# An antibody Fv on the helices of a WXG100 protein

The surface that the binder covered was helical, a mix of charged side chains and nonpolar patches. It belonged to a WXG100 family type VII secretion target from Actinoplanes, of which our sequence may be one domain. Every structure and binding outcome here was computed, and none was measured.

The target: MPEEMSSTKFRVAMDEFAAAIGVVETQSRIVHESLAGISRDFRSVSTLWQSPAAMTFEPLRTEYQRSADDLDDVLAGILHRMRITYQNYLDAERKAVQNLTAQGGNA

The starting Fv: VH: QVQLQESGPGLVEPSGTLSLTCAVSGGSFSFIGIYTWVRQTPGTGLEWIGEIASKTYNDYNPSLKSRVTISVDKSKNQFSLKLSSVIAADTAAYYCARDGLFLQSDEYWGQGTLVTVSS VL: DIQMTQSPSSLSASVGDRVSITCRASQNIHNFLNWYQQKPGKAPKLLINAGNKLQSGVPSRVSGSGSGTDFTLTISSLQSEDFATYYCQQVYPSPKTFGQGTKVEIK

Co-folded model of the target and the binder:
Amino acid sequence: MPEEMSSTKFRVAMDEFAAAIGVVETQSRIVHESLAGISRDFRSVSTLWQSPAAMTFEPLRTEYQRSADDLDDVLAGILHRMRITYQNYLDAERKAVQNLTAQGGNA
Amino acid sequence: QVQLQESGPGLVEPSGTLSLTCAVSGGSFSFIGIYTWVRQTPGTGLEWIGEIASKTYNDYNPSLKSRVTISVDKSKNQFSLKLSSVIAADTAAYYCARDGLFLQSDEYWGQGTLVTVSS
Amino acid sequence: DIQMTQSPSSLSASVGDRVSITCRASQNIHNFLNWYQQKPGKAPKLLINAGNKLQSGVPSRVSGSGSGTDFTLTISSLQSEDFATYYCQQVYPSPKTFGQGTKVEIK
């Protein structure tokens, strides 16, 4: 049946989408760990530096931390939307199959 | 390897607040994963309490939603559970967990901690 | 809420037996089903995600099958380390719900 072949192609595409989500998740964690490492380095400089230059450095360290947090949140938001999109495609396919089964039930 | 460890008081008085912390080690906390609380009793079995996946996304079991908050402290590499107005039925083993990669992943679980609601 | 019904609630079996545990969802959950093993005093251990995807380190005698509403966990040749309680969990939509558990005991 064409519907069965369409369902198989859909399932393969959804498996590839799930794998892609996993890759994005893994790469996002690597970015996060790098940013966290830089944040720790900046904190070490801040605690060792006790001069007028340290007062100038502290606003820069704070700005970096804010920017790193913002990037982390953007990546998490993208992943959340990808997961929701995946789930929505599965729900839509389920509804379409139910509709076709109901229409064909009286043949 | 990511490791999770629950901590907090093992005894809570009725009407009080159950407060637990899950420490993440072997990596830093981020919203790239989904962080979860689950509890277990002999009477109710395993129960999903809720999860947090971003600053704007958290989700709670409707049966507990009015009493539960899951929050994050990135500076301490921790996430936490607060359950208010506790009753005897809230006595359980509490587990924290982190989901792995979407639909393809290992999960990481804490060892669990028993919380008893009694005076 | 989606109700997850496991059967049987307990079973007795011998080493070498084939055992099957079923889990039924109250509505279509596609492949959003996990299987867990739990031994006394330990956290649940994920065995199968997405209905049939075997987790790393889980022996090949463990398998999952099914989609939609009916799912089966099978242990093809029971070993001594397989005596435990098994749970299914539906993981979409929210709230995520567990089955009641199936205790596998030594006959």
């Amino acid at each position: 049946m064409p519907e069965e072949m369409s369902s198989t192609k859909f399932r393969v595409a959804m498996d590839e989408f799930a794998a892609a989500i996993g890759v994005v998740e893994t790469q996002s964690r690597i970015v996060h760990e790098s940013l966290a490492g830089i944040s720790r380095d900046f904190r070490s400089v801040s605690t060792l530096w006790q001069s007028p230059a340290a007062m100038t450095f502290e606003p820069l360290r704070t700005e970096y931390q804010r920017s790193a947090d913002d990037l982390d949140d953007v990546l998490a938001g993208i992943l959340h939307r990808m997961r929701i999109t995946y789930q929505n495609y599965l729900d839509a396919e389920r509804k379409a199959v139910q509709n076709l089964t109901a229409q064909g039930g009286n043949a | 390897q990511v490791q999770l460890q629950e901590s907090g008081p093992g005894l809570v008085e009725p009407s009080g607040t159950l407060s637990l912390t899950c420490a993440v080690s072997g990596g830093s906390f981020s919203f790239i994963g989904i962080y979860t609380w689950v509890r277990q009793t002999p009477g109710t079995g395993l129960e999903w309490i809720g999860e947090i996946a971003s600053k704007t996304y958290n989700d709670y079991n409707p049966s507990l939603k009015s009493r539960v908050t899951i929050s994050v402290d990135k500076s301490k590499n921790q996430f936490s559970l607060k359950l208010s107005s506790v009753i005897a039925a809230d006595t359980a083993a509490y587990y924290c967990a982190r989901d792995g990669l979407f639909l393809q992943s290992d999960e990481y679980w804490g060892q669990g901690t028993l919380v008893t609601v009694s005076s | 809420d989606i109700q997850m019904t496991q059967s049987p609630s307990s079973l007795s079996a011998s080493v070498g037996d084939r055992v099957s545990i079923t889990c039924r969802a109250s509505q279509n959950i596609h492949n959003f089903l996990n299987w867990y093993q739990q031994k006394p005093g330990k956290a649940p251990k994920l065995l199968i995600n997405a209905g049939n995807k075997l987790q790393s380190g889980v022996p090949s005698r463990v398998s999952g099958s099914g989609s939609g509403t009916d799912f089966t966990l099978t242990i093809s040749s029971l070993q001594s380390e397989d005596f435990a309680t098994y749970y299914c969990q539906q993981v979409y939509p929210s709230p995520k719900t567990f089955g009641q558990g199936t205790k596998v005991e030594i006959k």

I'll mark heavy-chain residues H: and light-chain residues L:, numbered sequentially along each chain. Residues without a prefix are the target's.

At the outset, the heavy chain lay across E25, R29 and H32 and reached over to H80, R83 and Y86. The light chain covered Q87 through R94. A script chose the changes, making each on the running best.

## H:S28Y

Against the target, the H:S28Y form was predicted to perform worse than the running best. This CDR-H1 serine had hydrogen-bonded to H32 and E33. With tyrosine, the complex could not be modelled reliably, so I can only suggest that a small hydroxyl suited the spot better than a ring.

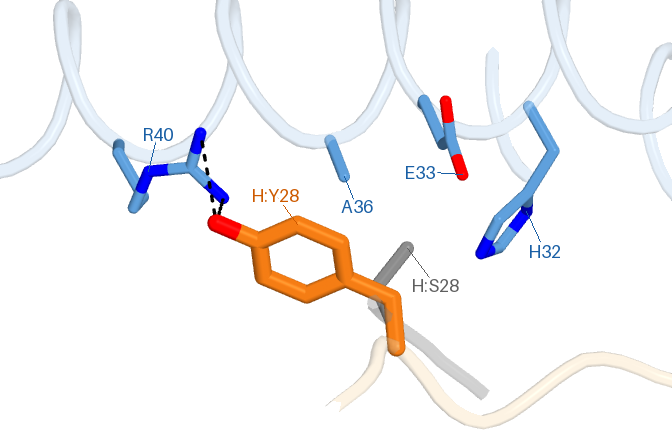
H:S28Y near H32, E33, A36 and R40, with the old side chain gray, the new one orange and target residues blue. In every panel, a dashed line is a polar contact in that particular model; only those that persist from model to model count as bonds in the text.

## H:L101I

We next compared H:L101I with the running best, and the computed outcome was positive for binding. In CDR-H3, leucine had rested on E25 and T26. Isoleucine kept E25, added a backbone hydrogen bond to it, and reached L79, H80 and R83. Although some neighboring contacts went, its branched shape apparently favored a pose bridging both helices. We carried it forward.

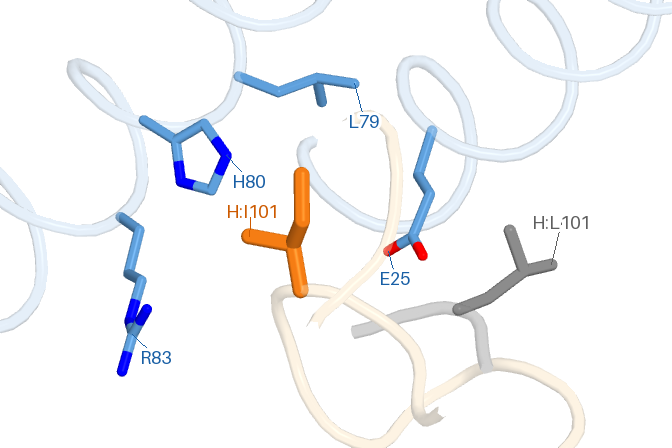
H:L101I with E25, L79, H80 and R83, the old binder laid onto the new pose.

## H:G33Y

All told, the H:G33Y variant was predicted to bind more strongly. The CDR-H1 glycine had only grazed R29, whereas tyrosine lay against it, and H:I32 gained contact with H32. An aromatic ring is a good partner for arginine's flat, charged end, which may explain the gain. This became the running best.

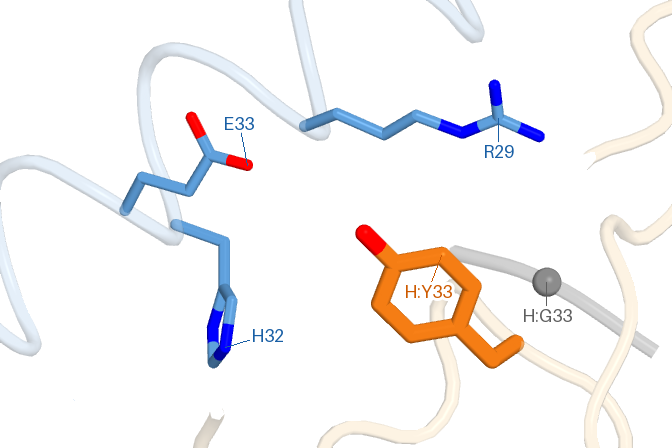
H:G33Y beside R29, H32 and E33.

## H:F31W and H:Y57F

For H:F31W with H:Y57F, the predicted verdict was neutral. Tryptophan, like phenylalanine before it, merely brushed D73 and A76. In CDR-H2, H:57 traded a glancing contact with R83 for packing on H80. Neither change was kept.

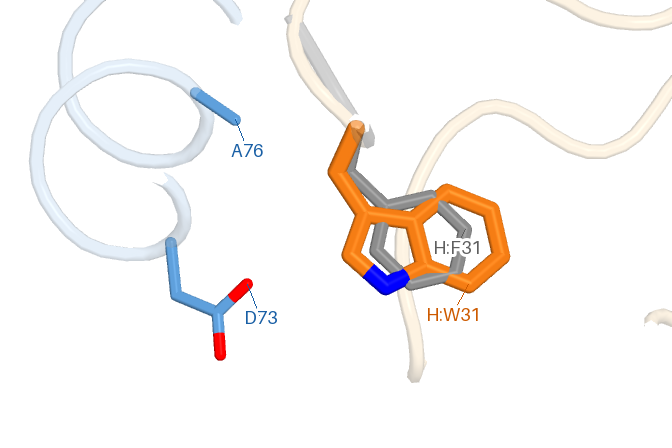
H:F31W near D73 and A76.

## H:Y33N and H:Y57N

Computationally, the binder carrying H:Y33N and H:Y57N bound unfavorably compared with the running best. H:N33 hydrogen-bonded to R29 where the ring had packed, H:N57 made no lasting contact, and H:R98 came near the like-charged R29. Losing aromatic surface probably hurt, but this step could not divide the blame.

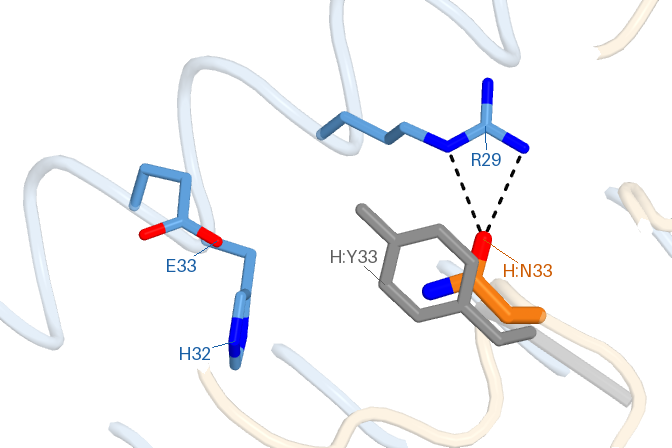
H:Y33N beside R29, H32 and E33.

## H:G100A

The H:G100A form performed worse than the running best in the prediction. This CDR-H3 glycine had skimmed E25 and R29, and alanine held neither. Such faint contacts explain little, so perhaps the loop needed glycine's backbone freedom.

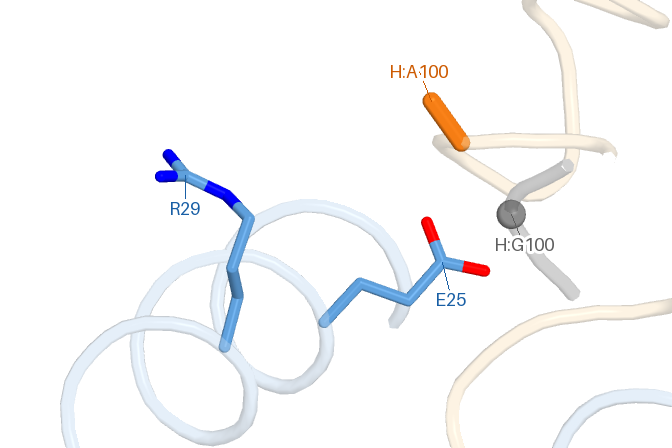
H:G100A near E25 and R29.

## L:H30I

With L:H30I, the computed outcome was flat for binding. Histidine and isoleucine both leaned on L90 from CDR-L1, so a more hydrophobic side chain seemed to add nothing there. Histidine stayed.

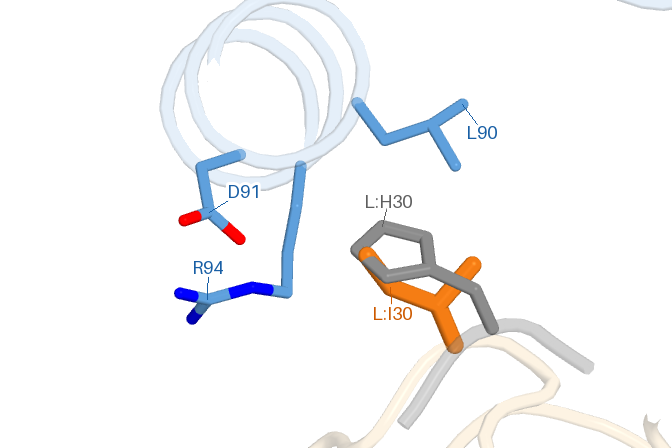
L:H30I beside L90, D91 and R94.

## H:D106N

Overall, the H:D106N variant was expected to bind no differently. Either residue sat at the fringe of R29, which suggests that this CDR-H3 charge contributed little. We left it as it was.

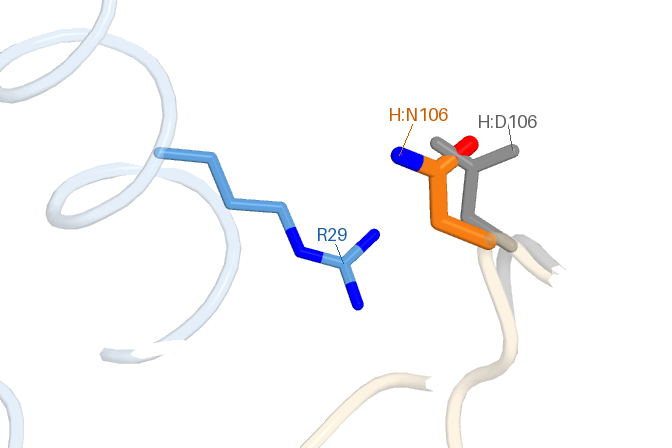
H:D106N near R29.

## H:Y33K

For H:Y33K, the predicted verdict was a loss. Lysine put a positive charge beside R29 in place of the ring, and H:I32 came off H32. Lost packing and repulsion plausibly outweighed a new backbone hydrogen bond from H:F31 to D72.

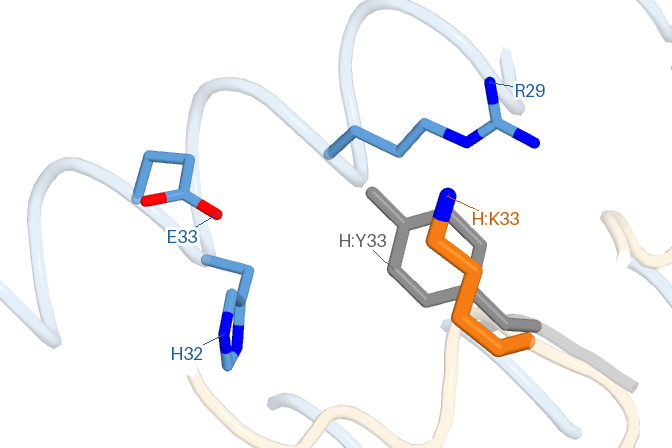
H:Y33K beside R29, H32 and E33.

## H:A53S

In the model, the binder carrying H:A53S bound comparably to the running best. This CDR-H2 position hydrogen-bonded to H80 through the backbone either way, and the added hydroxyl found no target partner. Alanine stayed.

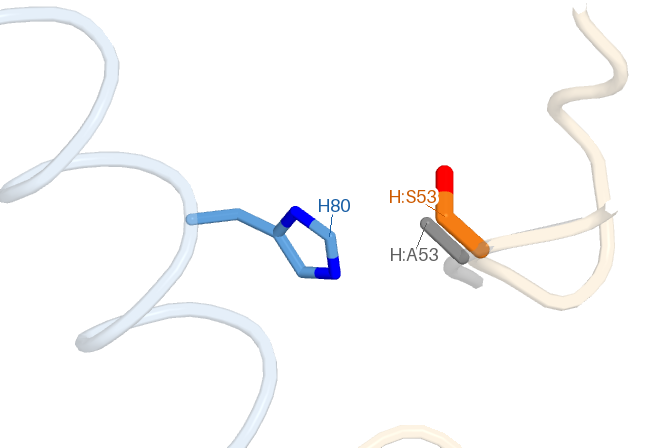
H:A53S next to H80.

## H:Y33D

Against the target, H:Y33D was predicted to perform far worse than the running best. Aspartate did form a salt bridge with R29, but it also sat near the negative E25, while H:R98 approached R29. Tyrosine's advantage over both lysine and aspartate suggests that this site valued a broad, uncharged face above either charge.

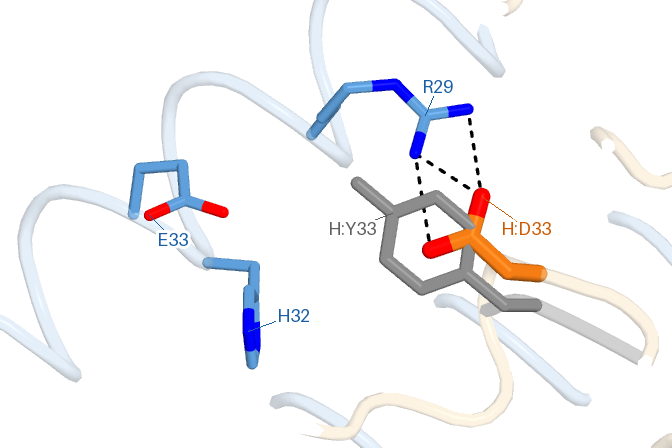
H:Y33D beside R29, H32 and E33.

## H:F29L

Set against the running best, H:F29L came out flat for computed binding. By now this CDR-H1 phenylalanine had no persistent hold on the target, and leucine had none either. The change was dropped.

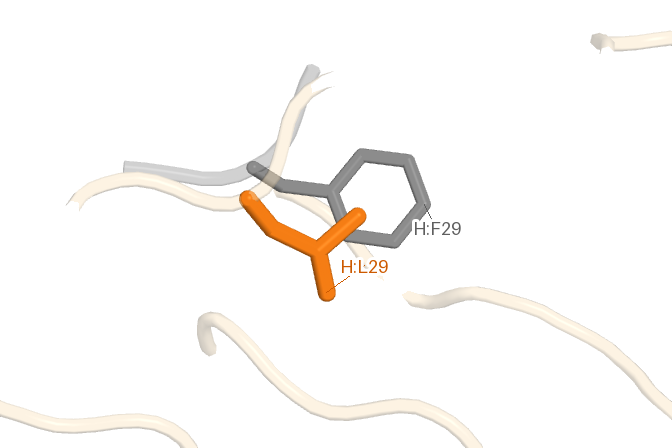
H:F29L, with no target residue close enough to draw.

## H:G100N

All told, the H:G100N variant was predicted to bind far more weakly. Glycine had lightly touched E25 and R29, and with asparagine no dependable pose emerged. Alanine had also cost something, so the loop may have had little tolerance for a side chain here.

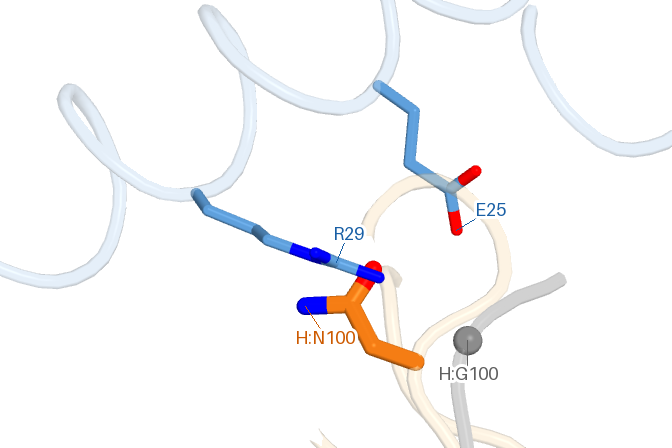
H:G100N near E25 and R29, the variant laid onto the earlier design's pose.

## H:S30F and H:D106I

For H:S30F with H:D106I, the computed verdict was neutral. In CDR-H1, phenylalanine replaced serine's hydrogen bond to D72 with packing on H32 and D72, while H:I106 drifted clear of R29. Other residues picked up polar contacts with D72, but H:S28 lost its bond to H32. The gains and losses may have cancelled, and we kept neither change.

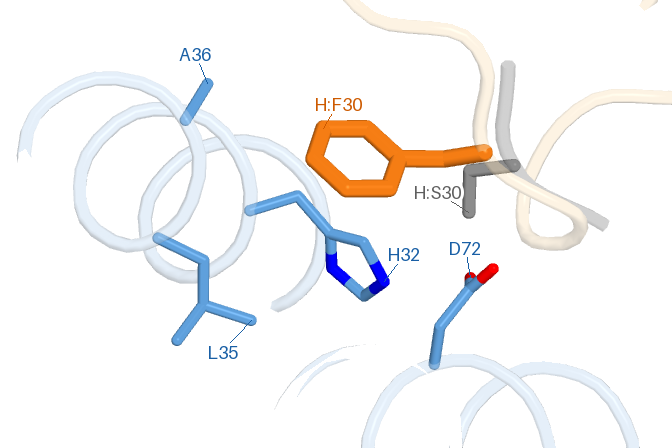
H:S30F among H32, L35, A36 and D72.

## H:S30R

Computationally, the binder carrying H:S30R bound far less favorably than the running best. Arginine gave up D72 for a salt bridge with E33 and hydrogen bonds to H32 and the backbone of S28. That sounds attractive, but H:S28 lost H32, and H:I32 lost both R29 and H32. Phenylalanine had been tolerated in the previous pair, so displaced H:I32 packing is a likelier cause than bulk alone.

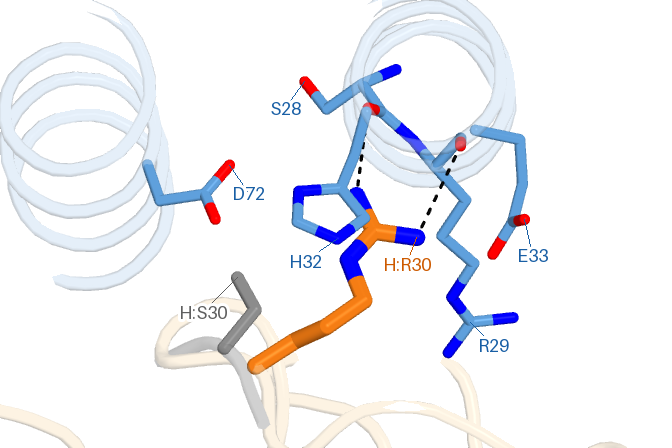
H:S30R among S28, R29, H32, E33 and D72.

## L:Y92N

The L:Y92N form was predicted to perform far worse than the running best. In CDR-L3, tyrosine had packed on Q87 and hydrogen-bonded to D91. Asparagine bonded instead to Q87 and, through the backbone, to R94. The pose shifted, adding contacts elsewhere but taking H:I101 off L79 and H:F102 off A18. The ring may therefore have helped seat the whole Fv.

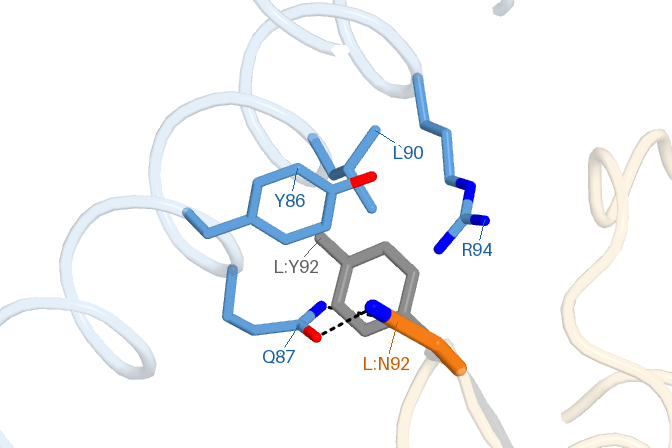
L:Y92N with Y86, Q87, L90 and R94, the old binder laid onto the new pose.

## H:F31S and L:H30Y

With H:F31S and L:H30Y together, the computed outcome was positive for binding. Serine hydrogen-bonded to D73, which phenylalanine had only brushed. Tyrosine kept histidine's packing on L90, extended it to R94, and hydrogen-bonded to D91, R94 and the L90 backbone. Both hydroxyls suited their charged surroundings, but neither change was tested alone, so neither can claim the gain. We carried both forward.

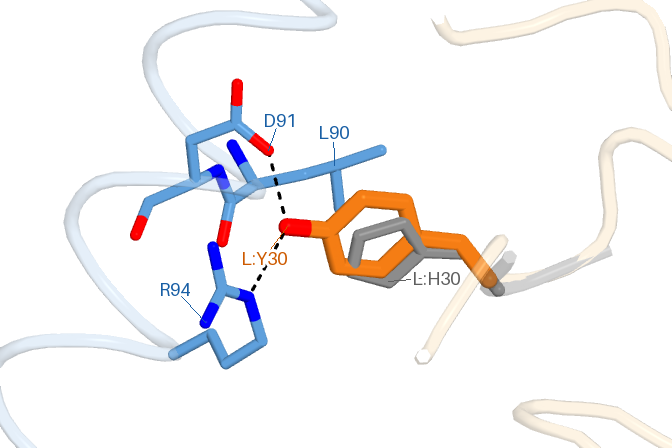
L:H30Y beside L90, D91 and R94.

## H:I32V and H:K55P

All told, the variant with H:I32V and H:K55P was expected to bind far more weakly. The shorter valine kept R29, H32 and A76 but lost D72. Neither lysine nor proline at H:55 held the target, though proline could have reshaped CDR-H2. Farther off, H:S105 lost its hydrogen bond to R29, and L:Y30 lost those to D91 and R94. Either change might have unsettled the fit.

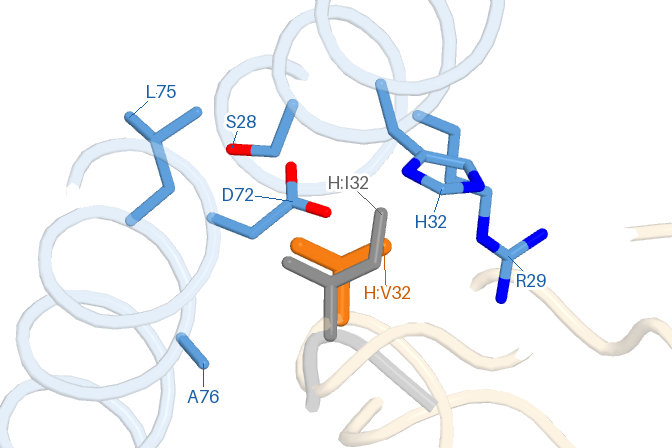
H:I32V among S28, R29, H32, D72, L75 and A76.

## What this target wanted

The best design carried H:F31S, H:G33Y, H:L101I and L:H30Y. It was predicted to bind far better than the start, with a confidently modelled interface.

Its sequence: VH: QVQLQESGPGLVEPSGTLSLTCAVSGGSFSSIYIYTWVRQTPGTGLEWIGEIASKTYNDYNPSLKSRVTISVDKSKNQFSLKLSSVIAADTAAYYCARDGIFLQSDEYWGQGTLVTVSS VL: DIQMTQSPSSLSASVGDRVSITCRASQNIYNFLNWYQQKPGKAPKLLINAGNKLQSGVPSRVSGSGSGTDFTLTISSLQSEDFATYYCQQVYPSPKTFGQGTKVEIK

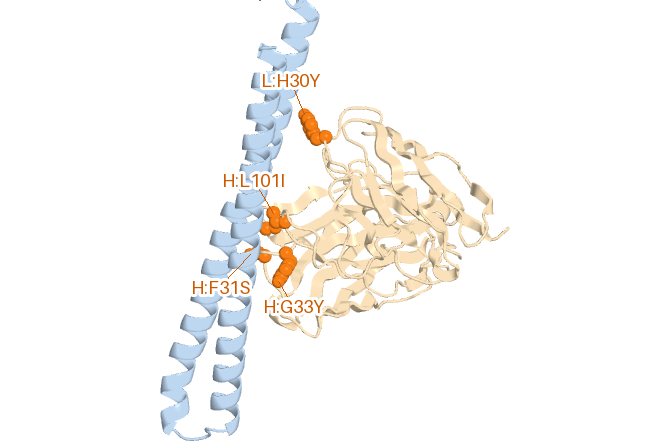
The whole final complex, with the target pale blue, the binder pale orange and the side chains that differ from the start as orange spheres.

At the center, the predictions favored hydrophobic side chains spanning the helices: H:I101 on A76, L79 and H80, and H:I32 on R29, H32, D72 and A76. H:F102, never varied, covered A18, I21, R83 and Y86, and backbone hydrogen bonds tied CDR-H3 to E25.

They favored tyrosine on the charged and polar patches, with H:Y33 against R29 and L:Y92 against Q87 and D91. L:Y30 at L90, D91 and R94 was favored together with H:S31 at D73. Serine at H:28 supplied a compact partner for H32.

They argued against replacing H:G100, putting a ring at H:28, shrinking the rings at H:33 or L:92, and combining H:V32 with H:P55. Above all, they warned against trading packing for charge: the new salt bridges at H:30 and H:33 both came with large predicted losses.